The target is a fibronectin type III domain-containing protein from Tenacibaculum ovolyticum: MKKIFYLFIFILSISCSNNSEELTDPKDNGGDSVIITDNSSGSTTCHKPHNLEVQNPTTNSTTCTWGDNNNSQLFNIEYGIRGFTLGNGTRVSAGSRYKEITGLNNSTEYDFYVRANCGGDLYSEWQGPHSFVTN

The starting binder is a nanobody: QVKLQESGGGLVQPGGSLRLSCASSVPISSLYGMGWYRQAPGKQRELVAGILSNGGTFYADSVKGRFTISRDDAKNTVFLQMNSLTTEDTAVYYCNADTSTEEGDVPYWGQGTQVTVSS

Predicted complex (target, then binder):
Amino acid sequence: MKKIFYLFIFILSISCSNNSEELTDPKDNGGDSVIITDNSSGSTTCHKPHNLEVQNPTTNSTTCTWGDNNNSQLFNIEYGIRGFTLGNGTRVSAGSRYKEITGLNNSTEYDFYVRANCGGDLYSEWQGPHSFVTN
Amino acid sequence: QVKLQESGGGLVQPGGSLRLSCASSVPISSLYGMGWYRQAPGKQRELVAGILSNGGTFYADSVKGRFTISRDDAKNTVFLQMNSLTTEDTAVYYCNADTSTEEGDVPYWGQGTQVTVSS
């Protein structure tokens, strides 16, 4: 098991936000790195997926697809009956930018959400919901 | 431990066609799915097309009607037929495969093959 330790690089702990207030720029360590104003750098940022779609619906399945803005290794998908509260649905993982969801009821509306897993407990925000209906 | 090897890339003029191949070191019938991704300079890798073990196919909107994914289980190979190519299709194309295990999905990637569409 690889352990990815959270050293003291907590993206949210110091990020001053703004980035037009006083600091010089985000890469201010010697060349241009941000220092401690706790802005995330590109390599520690995990961007949420985009362009959620479904293809090939059947009476009991569909294929979800999405775009990624990272070099993500894995994704989480959560789906449920349309209108379900995120956290209360069925969660599955994907190793690529698609996932077939099976075991669905026919003629039923569903929602799904996707987030990226950028490794080491670094997750994006959830993108969604994206609604679909089975045949 | 799944090894994927792409071939068939090259230089082609706008309006032309290419067929990419991806050979797998394991039977592709044992994989959850396979697909093609591409990465243009300065852009993130994006899904182009995929094919599931049950034969279901899916495509990015930008290639629907021009590209066709297919598989040949006897040859352990997935193909991407690319027709009506434009300069926007210029990218490194990567083959991808997923295994679905009890421990989770595990993705595998090929080394990529360059496709350049230029007059």

The site comprises target strand residues, including Gln55, Thr63, Thr65 and Tyr98 to Glu100, and loop residues, including Asn56 and Gly95 to Arg97. Numbering is sequential along each chain, not by an antibody scheme. All structures, and all judgments of whether binding improves, are computed rather than measured. Each variant is built on, and compared with, the best design so far, the incumbent.

## Positions 32 and 107

The binder receives glutamate in place of Tyr32 (CDR1) and glycine in place of Pro107 (CDR3). The tyrosine lies against target Tyr98 and Lys99 and hydrogen-bonds to the Glu100 backbone; the proline rests on target Gly95. Predicted binding is weaker. Glu32 finds no lasting partner and Gly107 only grazes Gly95, so either loss of packing could be responsible.

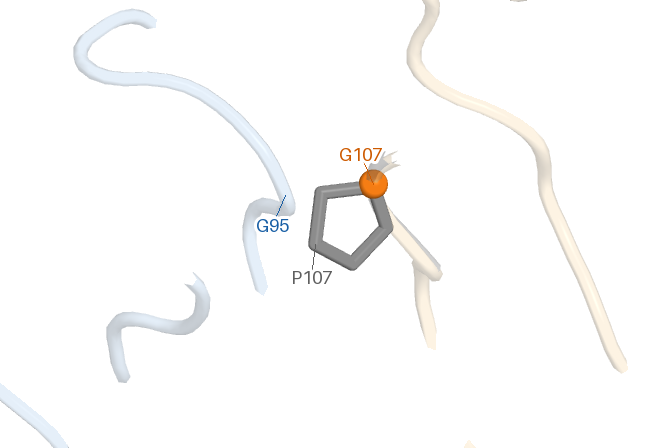
Glycine in place of Pro107 beside target Gly95, with the old side chain gray, the new orange and target residues blue. In every panel, a dashed line is a polar contact in that particular model; the description keeps to bonds found in a majority of the models.

## Positions 54 and 100

This variant has serine in place of Asn54 (CDR2), which hydrogen-bonds to target Glu100, and arginine in place of Ser100 (CDR3), which has no regular contact. The pair is predicted to be helpful and is carried forward. Neither new contact explains this: Ser54 hardly reaches Glu100, and Arg100 sits near the like-charged target Lys99. The benefit may be indirect, since binder Lys64 gains a salt bridge to target Glu53, and binder Asp98 a hydrogen bond to target Tyr98.

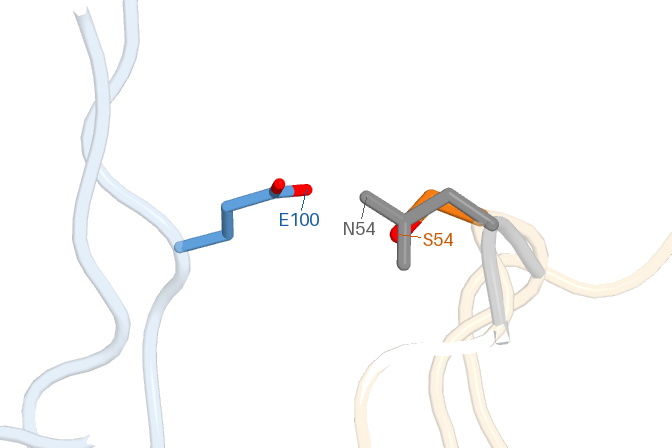
Serine in place of Asn54, with target Glu100.

## Positions 57 and 58

CDR2 takes serine in place of Thr57, whose backbone bonds to target Asn56, and histidine in place of Phe58, which covers target Gln55, Thr63, Thr65 and Tyr98. The mutations are predicted to be harmless but bring no gain, so the incumbent stays. These contacts all persist, plausibly because the backbone bond needs no particular side chain and histidine supplies a similarly sized flat ring.

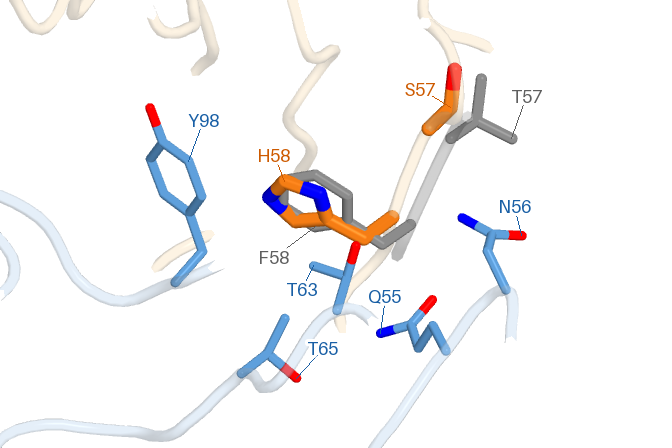
Serine in place of Thr57 and histidine in place of Phe58, with target Gln55, Asn56, Thr63, Thr65 and Tyr98.

## Positions 32 and 98

Here the binder carries lysine in place of Tyr32 and arginine in place of Asp98 (CDR3). Tyr32 contacts target Tyr98 and the Glu100 backbone, while Asp98 hydrogen-bonds to target Ser96 and Tyr98. Predicted binding is far weaker, and no reliable complex emerges. Two long cations may be unwelcome near target Lys99.

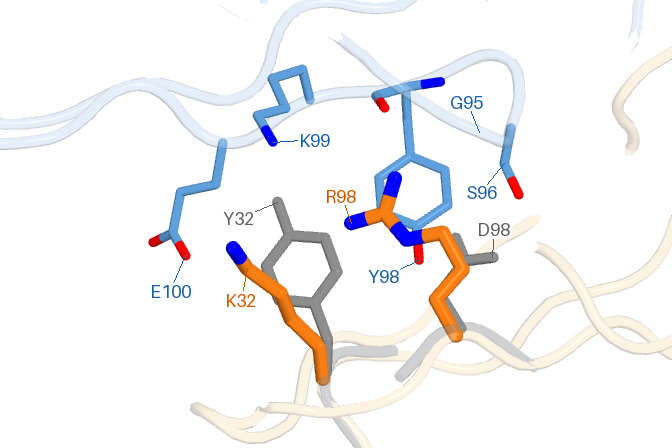
Lysine in place of Tyr32 and arginine in place of Asp98, overlaid on the earlier pose near target Ser96, Tyr98 and Lys99.

## Positions 96 and 106

CDR3 receives tyrosine in place of Asn96, a hydrogen-bond partner of target Ser96, and tryptophan in place of Val106, which makes no consistent contact. The combination is predicted to be harmful. The new rings meet target Tyr98 and Lys3, respectively, but apparently do not compensate for losing the Ser96 bond and binder Leu47's contact with target Thr65.

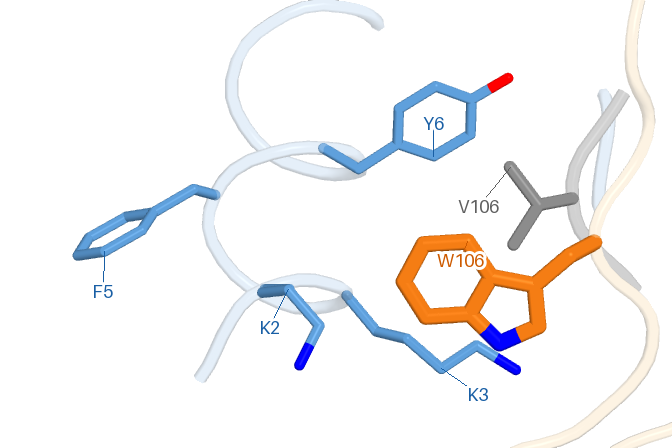
Tryptophan in place of Val106, with target Lys2, Lys3, Phe5 and Tyr6.

## Positions 32 and 104

The mutations are histidine in place of Tyr32, the neighbor of target Tyr98 and Glu100, and isoleucine in place of Gly104, a CDR3 residue without a steady partner. Predicted binding weakens. His32 leans on Glu100 but loses the backbone bond and the Tyr98 contact, and Ile104 merely brushes target Leu74, probably too little in exchange.

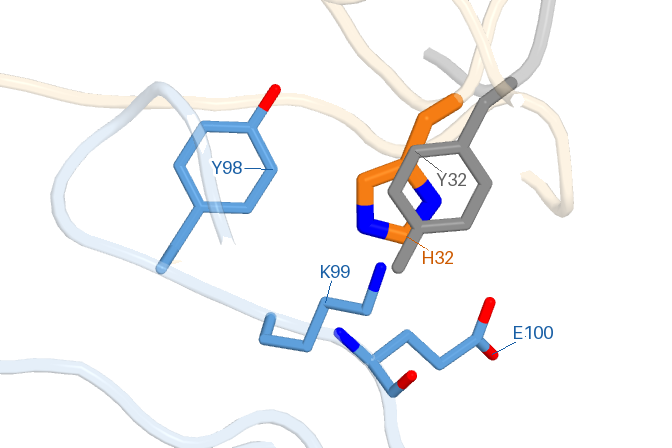
Histidine in place of Tyr32, with target Tyr98, Lys99 and Glu100.

## Positions 33 and 104

The binder takes leucine in place of Gly33 (CDR1), which grazes target Tyr98, and arginine in place of the unengaged Gly104. This is predicted to be severely damaging, leaving no dependable binding arrangement. Leucine may crowd Tyr98, although arginine's share is unknown.

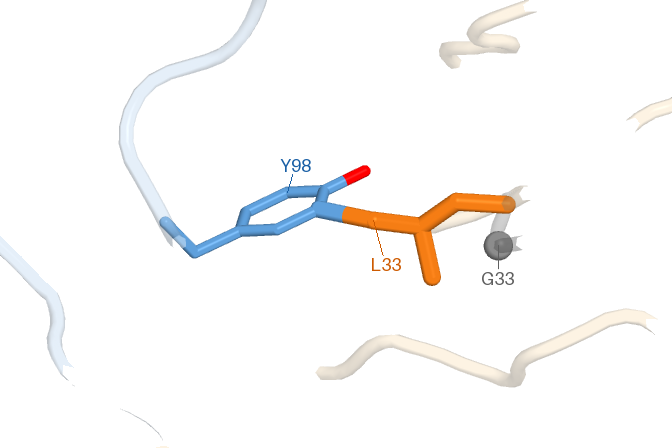
Leucine in place of Gly33, with target Tyr98.

## Glutamate at position 32

Glutamate in place of Tyr32 now appears alone, replacing the ring that rests on target Tyr98 and bonds to the Glu100 backbone. It is predicted to be harmful. Glu32 keeps that bond and forms a salt bridge with target Lys99, but the Tyr98 packing goes, as does binder Lys64's bridge to target Glu53. An exposed charge pair seems a poor substitute for aromatic contact.

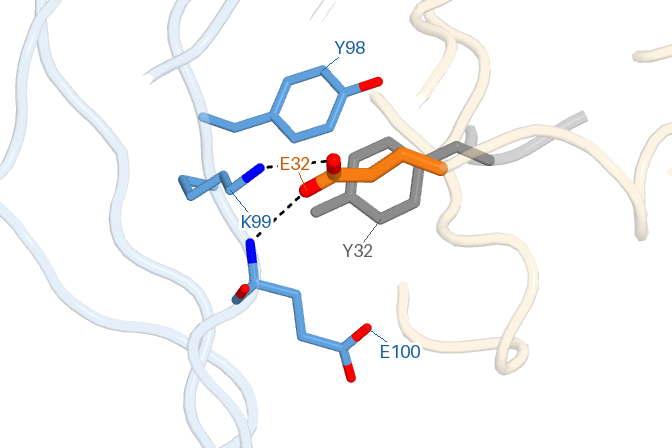
Glutamate in place of Tyr32, with target Tyr98, Lys99 and Glu100.

## Lysine at position 32

Lysine in place of Tyr32 replaces the same partner of target Tyr98 and Glu100. Predicted binding is weaker, and Lys32 holds no stable contact. Every substitution tried here forfeits packing on Tyr98, suggesting that in this pose the ring matters more than charge.

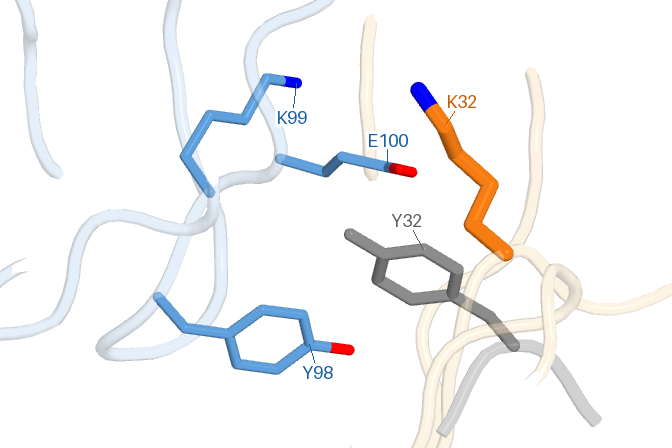
Lysine in place of Tyr32, with target Tyr98, Lys99 and Glu100.

## Positions 33 and 101

This variant combines valine in place of Gly33, in slight contact with target Tyr98, and tyrosine in place of Thr101, an unengaged CDR3 residue. Predicted binding falls sharply, and the binder cannot be placed with confidence. As with leucine, position 33 may lack room for a branched side chain, though neither was tried alone.

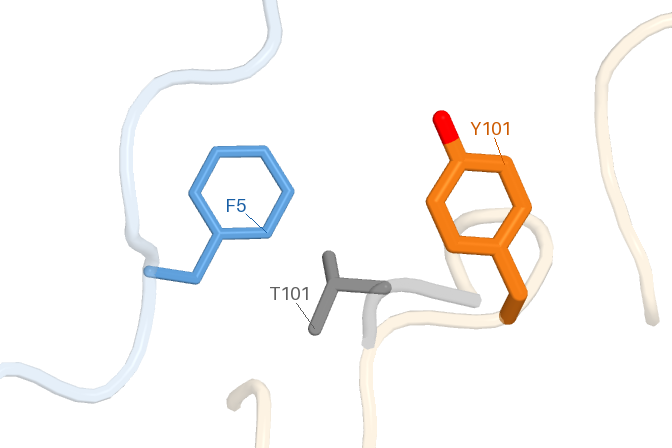
Tyrosine in place of Thr101, overlaid on the earlier pose near target Phe5.

## Position 58

The sole mutation is tryptophan in place of Phe58, the ring covering target Gln55, Thr63, Thr65 and Tyr98. It is predicted to be highly damaging, and no trustworthy pose remains. Since histidine is accommodated, the likely limit is size: this patch appears to fit a single ring but not two fused ones.

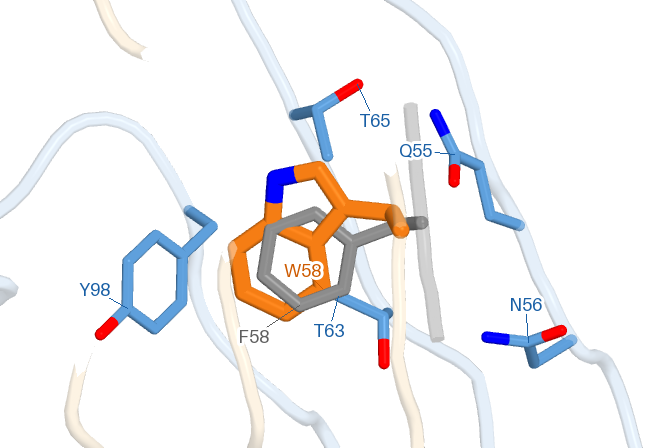
Tryptophan in place of Phe58, with target Gln55, Asn56, Thr63, Thr65 and Tyr98.

## Positions 52 and 58

CDR2 carries threonine in place of Leu52, which lies against target Tyr98 and Glu100, and glutamine in place of Phe58, which also touches Tyr98. Predicted binding is much weaker, with no reliable placement. Making both positions polar probably strips Tyr98 of its nonpolar cover.

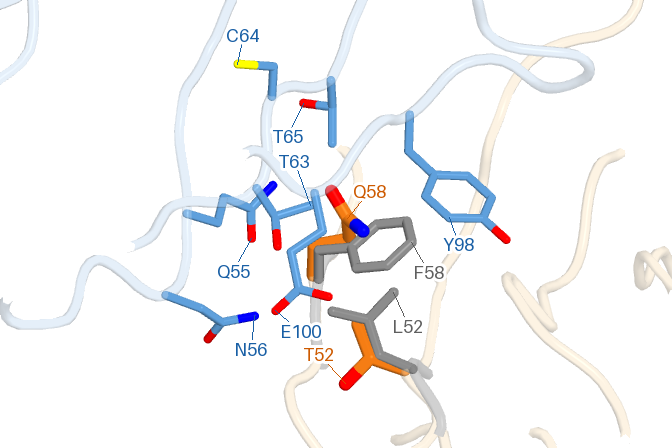
Threonine in place of Leu52 and glutamine in place of Phe58, overlaid on the earlier pose near target Thr63, Thr65 and Tyr98.

## Positions 56 and 57

The binder receives asparagine in place of Gly56, which skims target Asn56, and tyrosine in place of Thr57, whose backbone bonds to it. The pair is predicted to be harmful. That bond survives, and the new asparagine hydrogen-bonds to target Glu100. The cost may lie elsewhere, as binder Lys64 and Asp98 lose their links to target Glu53 and Tyr98.

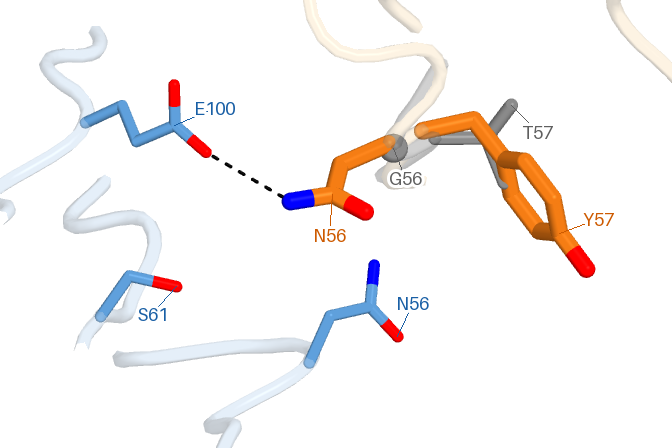
Asparagine in place of Gly56 and tyrosine in place of Thr57, with target Asn56, Ser61 and Glu100.

## Positions 98 and 103

CDR3 takes tyrosine in place of Asp98, which bonds to target Ser96 and Tyr98, and valine in place of Glu103, which has no lasting contact. Predicted binding drops steeply, and the complex becomes uncertain. Like arginine, tyrosine may be too bulky beside the target's loop, although both came with another mutation.

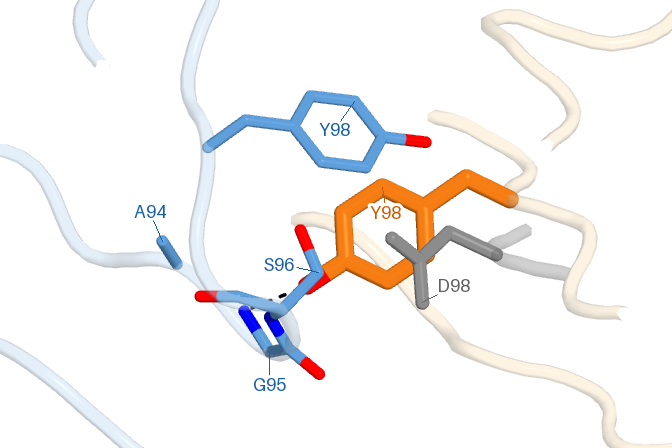
Tyrosine in place of Asp98, with target Ala94, Gly95, Ser96 and Tyr98.

## Positions 52 and 106

This variant has serine in place of Leu52, which packs against target Tyr98 and Glu100, and tyrosine in place of the unengaged Val106. It is predicted to be very damaging and yields no credible pose. Serine, like threonine, may cover Tyr98 poorly, but an aromatic at 106 has also accompanied a predicted loss before.

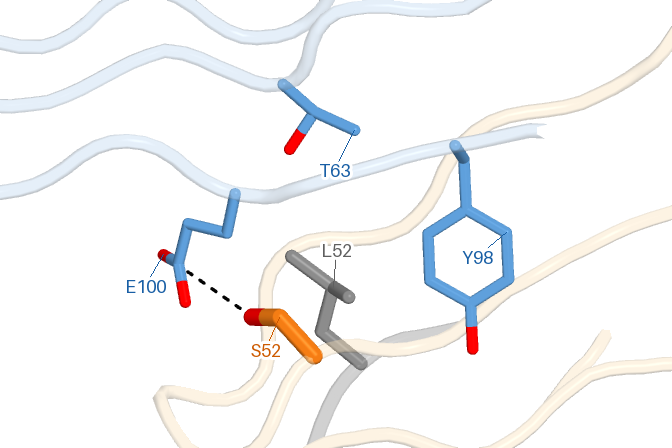
Serine in place of Leu52, with target Thr63, Tyr98 and Glu100.

## Positions 52 and 56

CDR2 receives proline in place of Leu52, against target Tyr98 and Glu100, and serine in place of Gly56, at the edge of target Asn56. Predicted binding is stronger, and this variant becomes the incumbent.

The pose shifts. Pro52 stays on Tyr98, while Ser56 packs against Asn56 and bonds to it through its backbone. Binder Tyr32 loses its contacts, but binder Leu47 moves from target Thr65 onto Tyr98, and the binder's Met34 backbone bonds to Tyr98. Proline may preserve nonpolar cover while reshaping the loop, though credit cannot be divided between the mutations.

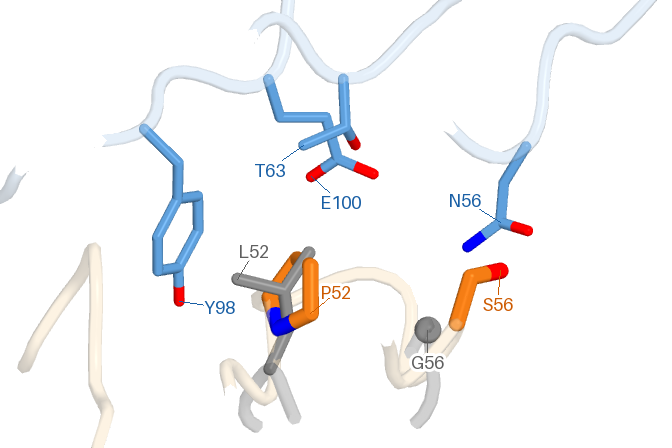
Proline in place of Leu52 and serine in place of Gly56, with target Asn56, Thr63, Tyr98 and Glu100.

## Position 98

The binder takes alanine in place of Asp98, which now rests on target Gly95 and hydrogen-bonds to its backbone. The mutation is predicted to be advantageous and is kept. Ala98 scarcely touches Gly95, but binder Asn96 and Asp105 now bond to that backbone, and the binder's Arg45 backbone to target Arg97. A small side chain presumably lets its neighbors settle closer.

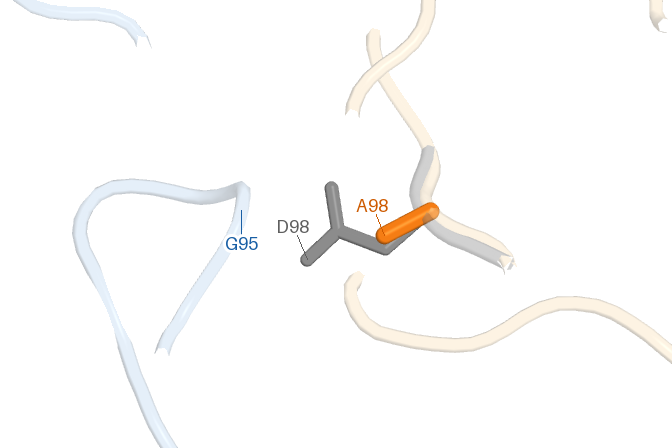
Alanine in place of Asp98, with target Gly95.

## The resulting design and its interface

The best design overall carries Pro52, Ser54, Ser56, Ala98 and Arg100. Its modelled interface is confident, and its predicted binding is far stronger than the starting nanobody's.

Its sequence is: QVKLQESGGGLVQPGGSLRLSCASSVPISSLYGMGWYRQAPGKQRELVAGIPSSGSTFYADSVKGRFTISRDDAKNTVFLQMNSLTTEDTAVYYCNAATRTEEGDVPYWGQGTQVTVSS

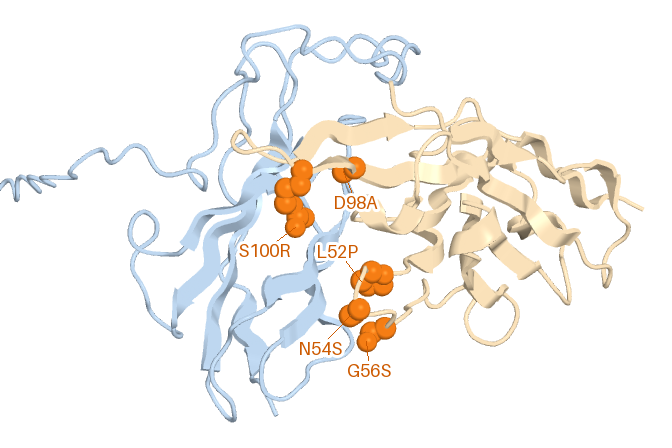
The final complex, target pale blue and binder pale orange, with side chains that differ from the start as orange spheres.

The predictions favor nonpolar cover for target Tyr98, supplied by binder Leu47, Pro52 and Phe58. Position 58 suits a single aromatic ring, phenylalanine or histidine. Binder Ser56 and Thr57 hold target Asn56 through backbone bonds, Ser54 bonds to target Glu100, and framework Tyr37 and Arg45 engage target Arg97.

Along target Ser93 to Ser96, the predictions favor a small residue at binder position 98, with Asn96 and Asp105 providing hydrogen bonds and Pro107 packing alongside. Asp105 also pairs with target Lys99.

They argue most directly against tryptophan at binder position 58, and against charge at 32 while that residue faces target Tyr98. On the less certain evidence of paired mutations, they also discourage branched side chains at 33, small polar ones at 52, bulk at 98, and aromatics at 96 or 106.